Engineer: The target is a DUF6482 family protein from Pseudomonas aeruginosa: MNMQDLAGRVQAGHIDALHLVSLEGGIYVLEAQMGGRAYPVEDDLGQPVSLRSVEHARQVLRGLDRVPVSLVS

The starting nanobody, numbered sequentially along its chain, is: QVQLQESGGGLVQAGGSLRLSCAASGYTDSILYTGWYRQAPGKEREFVAAIYSGGSTLYADSVKGRFTISRDNAKNTVYLQMNSLKPEDTAVYYCAAREVTPGSRPYWGQGTQVTVSS

Analyst: All structures and binding outcomes here are computed predictions, not measurements.

Engineer: Does Pro102→Ile, in the nanobody's CDR3, make it a weaker binder?

Analyst: Not weaker, just about equivalent in the prediction. Like proline, isoleucine rests against the target's Gln33, Gly36 and Arg37. It also has the backbone NH that proline lacks, and a backbone hydrogen bond to Gly36 appears, along with a salt bridge from binder Asp29 to target Arg37. These bring no net gain, so the starting design remains the incumbent.

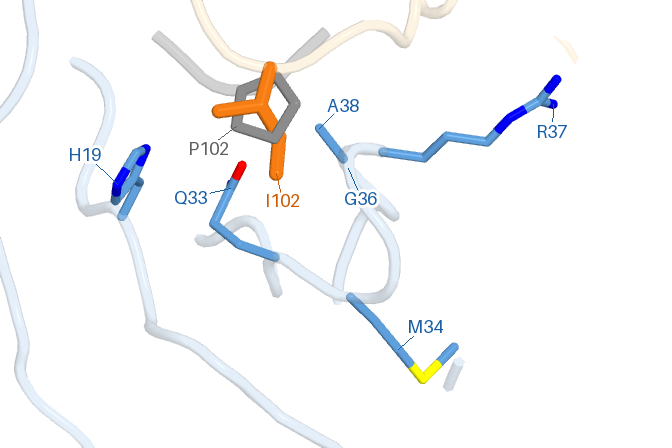
Pro102→Ile, with the old side chain gray, the new one orange, and target residues including Gln33, Gly36 and Arg37 blue. Here and below, any dashes link polar atoms that lie close in one sampled model; some don't hold up in repeat predictions, and the text doesn't count them.

Engineer: How does Leu32→Arg with Tyr33→Arg, in CDR1, fare against the incumbent?

Analyst: It is predicted to fare about equally. Both arginines form salt bridges with target Glu31, and position 32 shifts from target Pro40 to Ala38. However, binder Arg98 loses its own bridge to Glu31, while binder Leu58 and Asp61 let go of target Ser50 and Arg52. Gains and losses seem to cancel, and neither swap is kept.

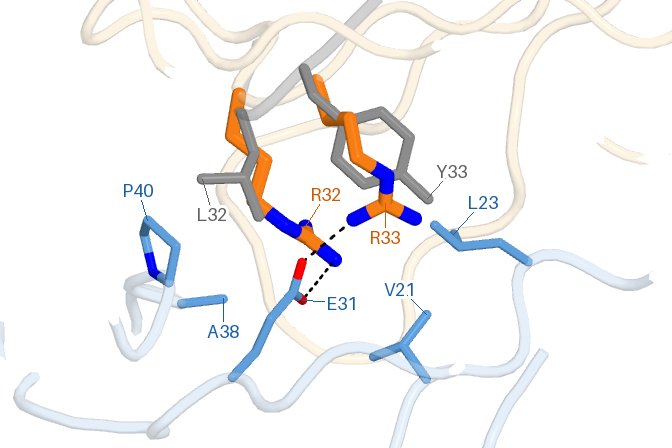
Leu32→Arg and Tyr33→Arg near target Glu31, Ala38 and Pro40.

Engineer: Do Ser56→Thr, Leu58→Pro and Gly103→Asn make a better or a worse binder?

Analyst: A far worse one, by prediction. In the incumbent, CDR2's Ser56 and Leu58 lie against target Pro48 and Ser50, while Gly103 has no lasting contact. The variant cannot be placed reliably. Proline may disrupt the CDR2 backbone, but this round doesn't isolate it.

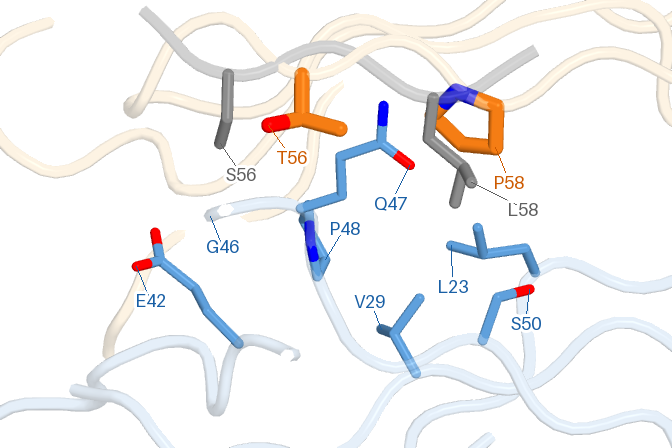
Ser56→Thr and Leu58→Pro beside target Pro48 and Ser50.

Engineer: Does Ser56→Asp with Arg98→Lys weaken binding?

Analyst: Yes, predicted binding is much weaker. Ser56 touches target Pro48, and Arg98 lies on target Val21 while pairing with Glu31. The variant has no dependable pose. Lysine may fail to reproduce arginine's reach, or aspartate may be repelled by the target's nearby Glu42.

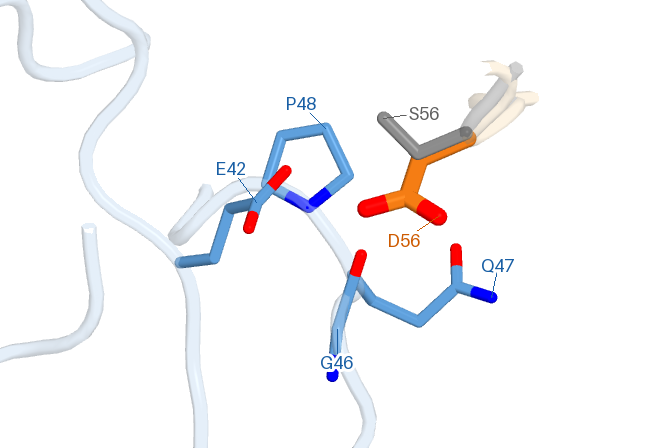
Ser56→Asp laid onto the earlier design's pose, near target Glu42 and Pro48.

Engineer: How does Val100→Ser, in CDR3, compare with the incumbent?

Analyst: It comes out about level in the model and isn't adopted. Valine's packing against target Arg37 gives way to a hydrogen bond, and the backbone hydrogen bond with target Ala38 survives. That main-chain pairing may matter more than which of these side chains is present.

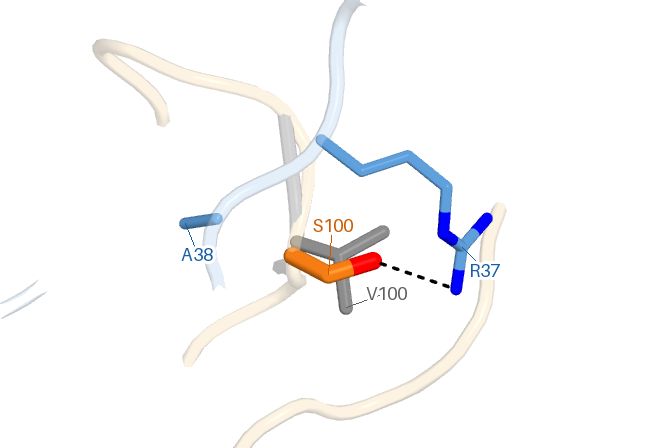
Val100→Ser with target Arg37 and Ala38.

Engineer: Is the binder better or worse with Tyr33→Asn, Thr57→Ser and Leu58→Phe?

Analyst: Worse, as computed. Tyr33 only grazes target Leu23 and Glu31, Thr57 grazes Gln47 and Pro48, and Leu58 sits against Ser50. No trustworthy placement emerges afterward, so the contacts can't say which swap hurts.

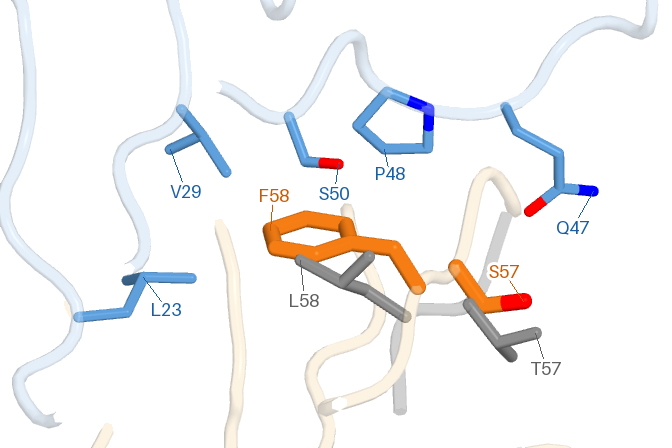
Leu58→Phe and Thr57→Ser near target Gln47, Pro48 and Ser50.

Engineer: Does Leu32→Pro alone give a weaker binder?

Analyst: Yes, a far weaker one is predicted. Leucine offers a nonpolar surface to target Pro40, and with proline the nanobody finds no convincing fit. Proline's short ring and restricted backbone could both remove that packing and reshape CDR1.

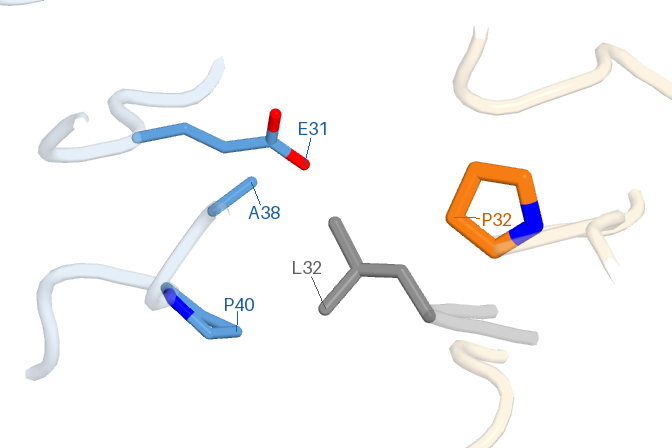
Leu32→Pro beside target Glu31, Ala38 and Pro40.

Engineer: How does Tyr52→Lys, in CDR2, fare?

Analyst: It fares far worse in the prediction. Tyrosine lies against the target's Pro40 and Pro48, and aromatic rings stack well on prolines. The lysine variant has no settled pose, plausibly because a flexible, charged chain cannot replace that flat surface.

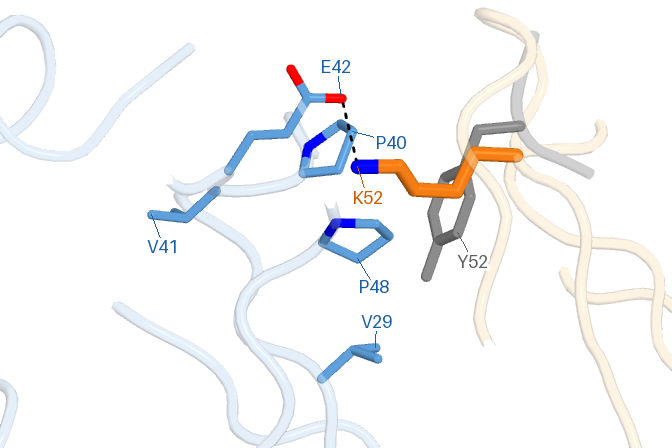
Tyr52→Lys with target Val29, Pro40 and Pro48.

Engineer: Do Asp29→Tyr, Ser56→Phe and Pro102→Leu improve or worsen the binder?

Analyst: They are expected to worsen it greatly. Asp29 has no stable partner, Ser56 meets target Pro48, and Pro102 meets target Gln33, Gly36 and Arg37. The new contacts are uncertain. Since position 102 tolerates isoleucine, the bulky ring at 56 is a likelier suspect than the leucine, though that is unproven.

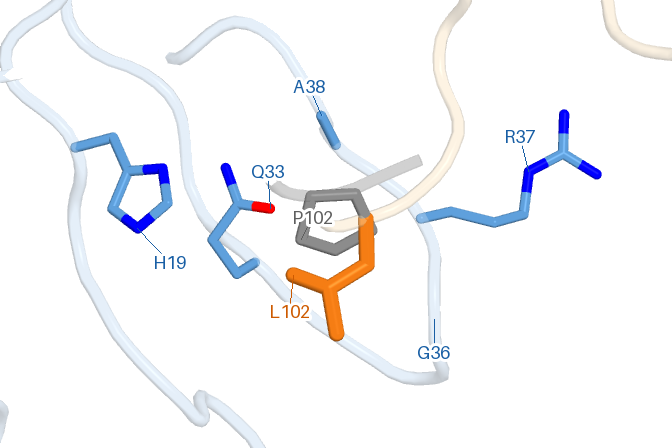
Pro102→Leu near target Gln33, Gly36 and Arg37.

Engineer: Does Gly103→Tyr, in CDR3, make a weaker binder?

Analyst: Not weaker; it is predicted to be stronger, in fact. Glycine has no steady contact, whereas tyrosine lies against the target's His19 and Val72 and hydrogen-bonds to His19. Binder Pro102 loses touch with target Arg37, but covering this additional strand surface apparently outweighs that. This variant becomes the incumbent.

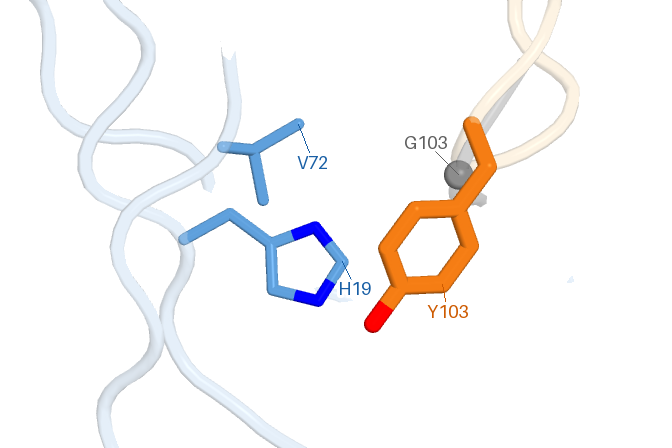
Gly103→Tyr with target His19 and Val72.

Engineer: How do Tyr33→Asp, Thr57→Ala and Thr101→Ile fare against that incumbent?

Analyst: They fare better in the model, and all three carry forward. The contacts don't explain why. Position 57 still only brushes target Pro48, and position 101 target Gly36. Asp33 replaces tyrosine's faint contacts with a negative charge close to target Glu31, which would ordinarily be unfavorable.

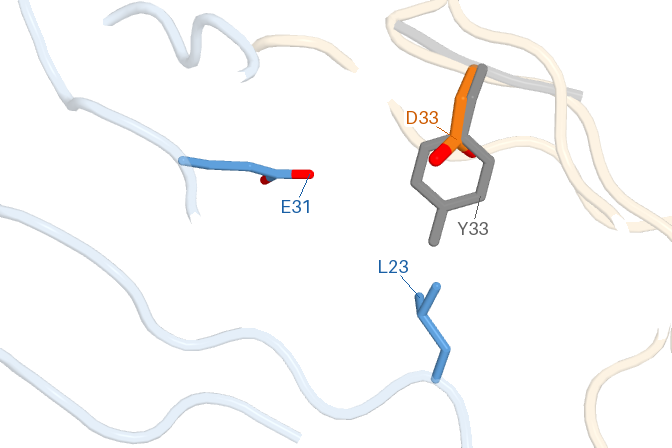
Tyr33→Asp beside target Leu23 and Glu31.

Engineer: Do Leu32→Lys, Arg98→Leu and Tyr103→Asn yield a better or a worse binder?

Analyst: A much worse binder is predicted. In the incumbent, Leu32 now rests on target Ala38, Arg98 pairs with target Glu31, and Tyr103 covers target His19 and Val72. The variant has no reliable placement. Leucine cannot form the salt bridge and asparagine lacks the ring, so several losses may add up.

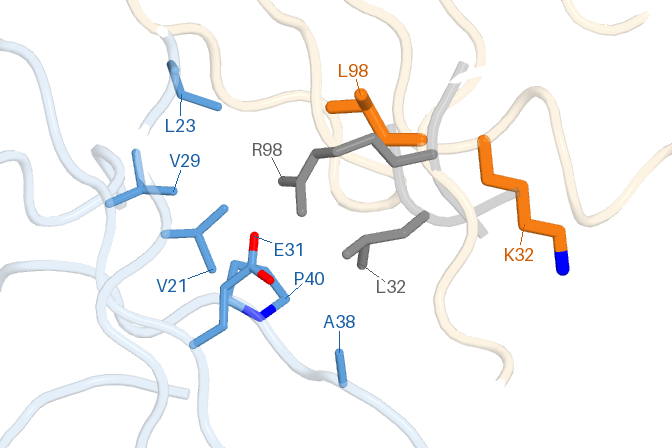
Arg98→Leu and Leu32→Lys laid onto the earlier design's pose, near target Val21, Glu31 and Ala38.

Engineer: Is binding weaker with Tyr52→Phe, Ile101→Val and Pro102→Arg?

Analyst: Yes, far weaker, as modelled. Tyr52 now hydrogen-bonds to target Glu31 besides touching the two prolines, while Ile101 and Pro102 make only glancing contacts. No clear pose remains. Losing the hydroxyl could be costly, as could placing an arginine near target Arg37, but the round can't separate them.

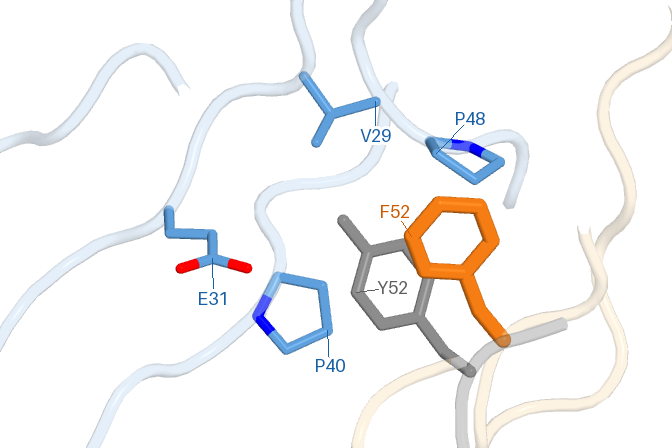
Tyr52→Phe with target Glu31, Pro40 and Pro48.

Engineer: How does Pro102→Ser fare on its own?

Analyst: It is predicted to fare worse. Proline skims the target's His19, Gln33 and Gly36, whereas serine hydrogen-bonds to Gln33 and the backbone of Gly36 and Arg37. Binder Leu58 also gains target Val29, but binder Tyr103 loses target Val72. Perhaps the loop shifts and unseats the ring. Exposed hydrogen bonds compete with water and may repay little.

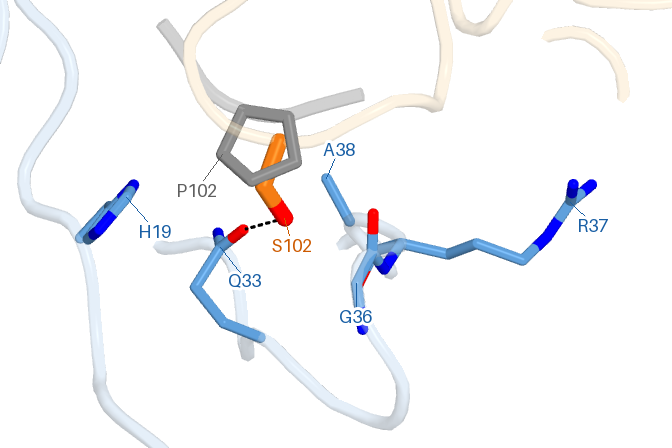
Pro102→Ser near target Gln33, Gly36 and Arg37.

Engineer: Is Leu58→Phe with Pro102→Tyr better or worse?

Analyst: Far worse, the prediction says. Leu58 sits against target Pro48 and Pro102 makes only light contact, and with both enlarged the binder can't be placed with confidence. Crowding is plausible. Both variants containing Phe58 lose, although neither tests it alone.

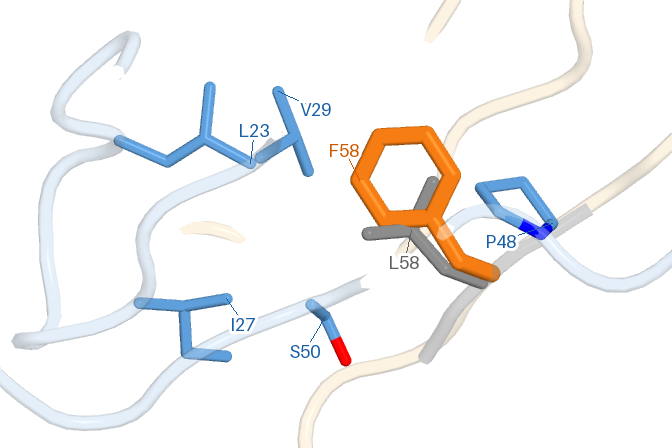
Leu58→Phe among target Leu23, Val29 and Pro48.

Engineer: Do Thr28→Ile and Asp33→Leu, in CDR1, weaken the binder?

Analyst: No, predicted binding is far stronger, and both swaps join the incumbent. Position 28 has no steady contact before or after. Leu33 removes the negative charge beside target Glu31 and lightly touches target Leu23. Elsewhere, the binder's framework Tyr37 gains a hydrogen bond to Leu23's backbone, its Leu58 reaches Leu23, and its Tyr52 settles against Glu31. Relieving repulsion may allow a closer fit, but Asp33 arrives in a winning round itself, and Ile28 could contribute indirectly.

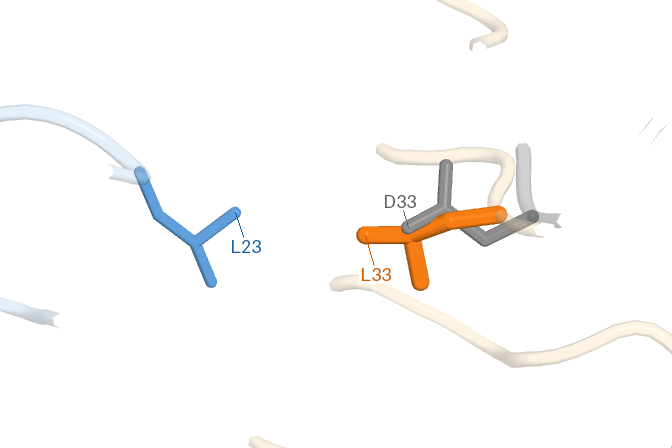
Asp33→Leu beside target Leu23.

Engineer: How do Leu32→Ile, Ser56→Pro and Ile101→Arg compare with this incumbent?

Analyst: They fare far worse in the model. Position 32 keeps target Ala38. Pro56 still touches target Pro48 but replaces serine's hydrogen bond to Glu42 with simple packing, and Arg101 loses the faint contact with target Gly36. Binder Val100 also loses its backbone bond to Ala38, and the binder's Leu58 and Pro102 slip off target Val29 and Gln33. Both CDR2 and CDR3 seem disturbed.

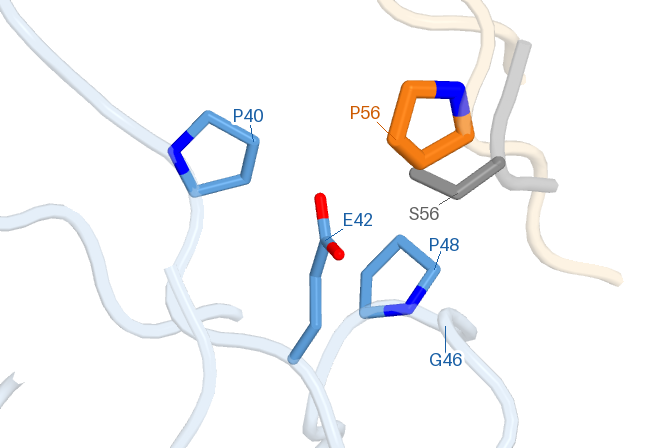
Ser56→Pro near target Glu42 and Pro48.

Engineer: Does Ile101→Val with Tyr103→Phe make a better or a worse binder?

Analyst: Neither; predicted binding stays comparable, so the incumbent stands. Valine brushes target Gly36 as isoleucine does. Phenylalanine gives up the hydrogen bond to target His19 yet still covers His19 and Val72, suggesting that the ring matters more than the hydroxyl.

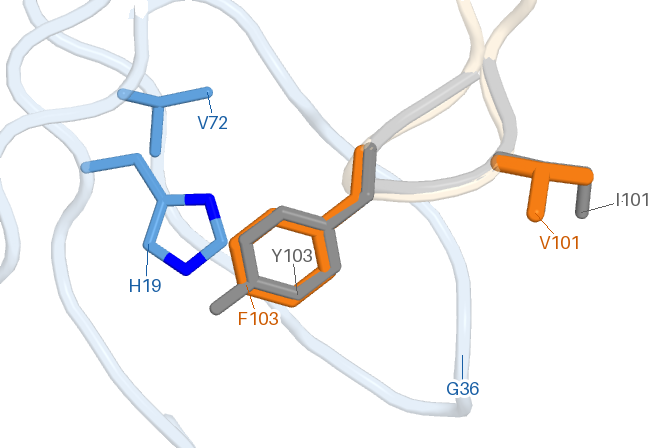
Tyr103→Phe and Ile101→Val with target His19, Gly36 and Val72.

Engineer: Do Leu32→Met, Ser56→Thr and Tyr103→Leu make it weaker?

Analyst: Yes, much weaker by prediction. Met32 touches target Glu31 as well as Ala38, while binder Tyr52 loses its packing against Glu31. Thr56 meets target Gln47 and Pro48 but drops the Glu42 hydrogen bond, and Leu103 keeps target Val72 but loses His19. Any of these could contribute.

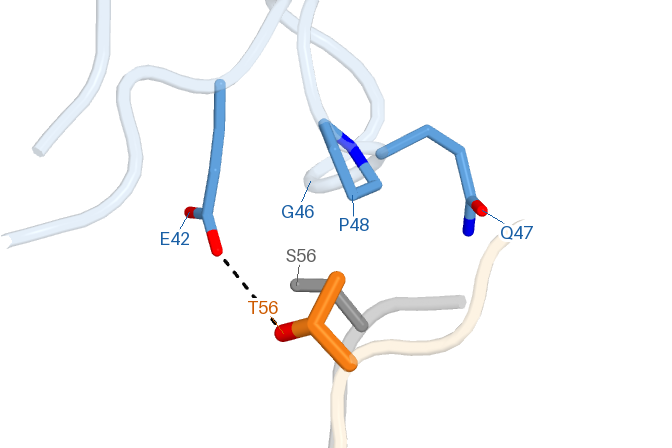
Ser56→Thr beside target Glu42, Gln47 and Pro48.

Engineer: Which design is best overall?

Analyst: The one carrying Thr28→Ile, Tyr33→Leu, Thr57→Ala, Thr101→Ile and Gly103→Tyr, which is predicted to bind far better than the start: QVQLQESGGGLVQAGGSLRLSCAASGYIDSILLTGWYRQAPGKEREFVAAIYSGGSALYADSVKGRFTISRDNAKNTVYLQMNSLKPEDTAVYYCAAREVIPYSRPYWGQGTQVTVSS

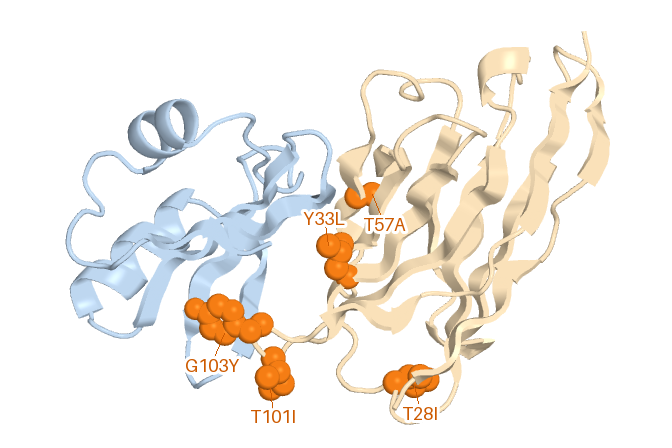
The final complex, with the target pale blue, the binder pale orange and side chains that differ from the start as orange spheres.

Engineer: What does this target want from a binder?

Analyst: The predictions favor an aromatic ring at binder position 103 over target His19 and Val72, the only gain traced to a single swap. They favor Tyr52 against target Pro40, Pro48 and Glu31, and Arg98 paired with Glu31. With less certainty, they favor leucines at 32, 33 and 58 facing target Ala38, Leu23 and Val29, and a small serine at 56 bonding to target Glu42.

The modelled interface also rests on binder Val100's backbone bond to target Ala38, and on the framework: Tyr37 and Phe47 against target Leu23, with Arg45 and Asp61 bridging to target Glu24 and Arg52.

On the binder, the predictions disfavor proline at 32, lysine at 52 and serine at 102. Replacing Ser56, Leu58 or Arg98 loses every time too, though always alongside other swaps. Extra hydrogen bonds or salt bridges bring no predicted benefit here when they come at the expense of existing packing.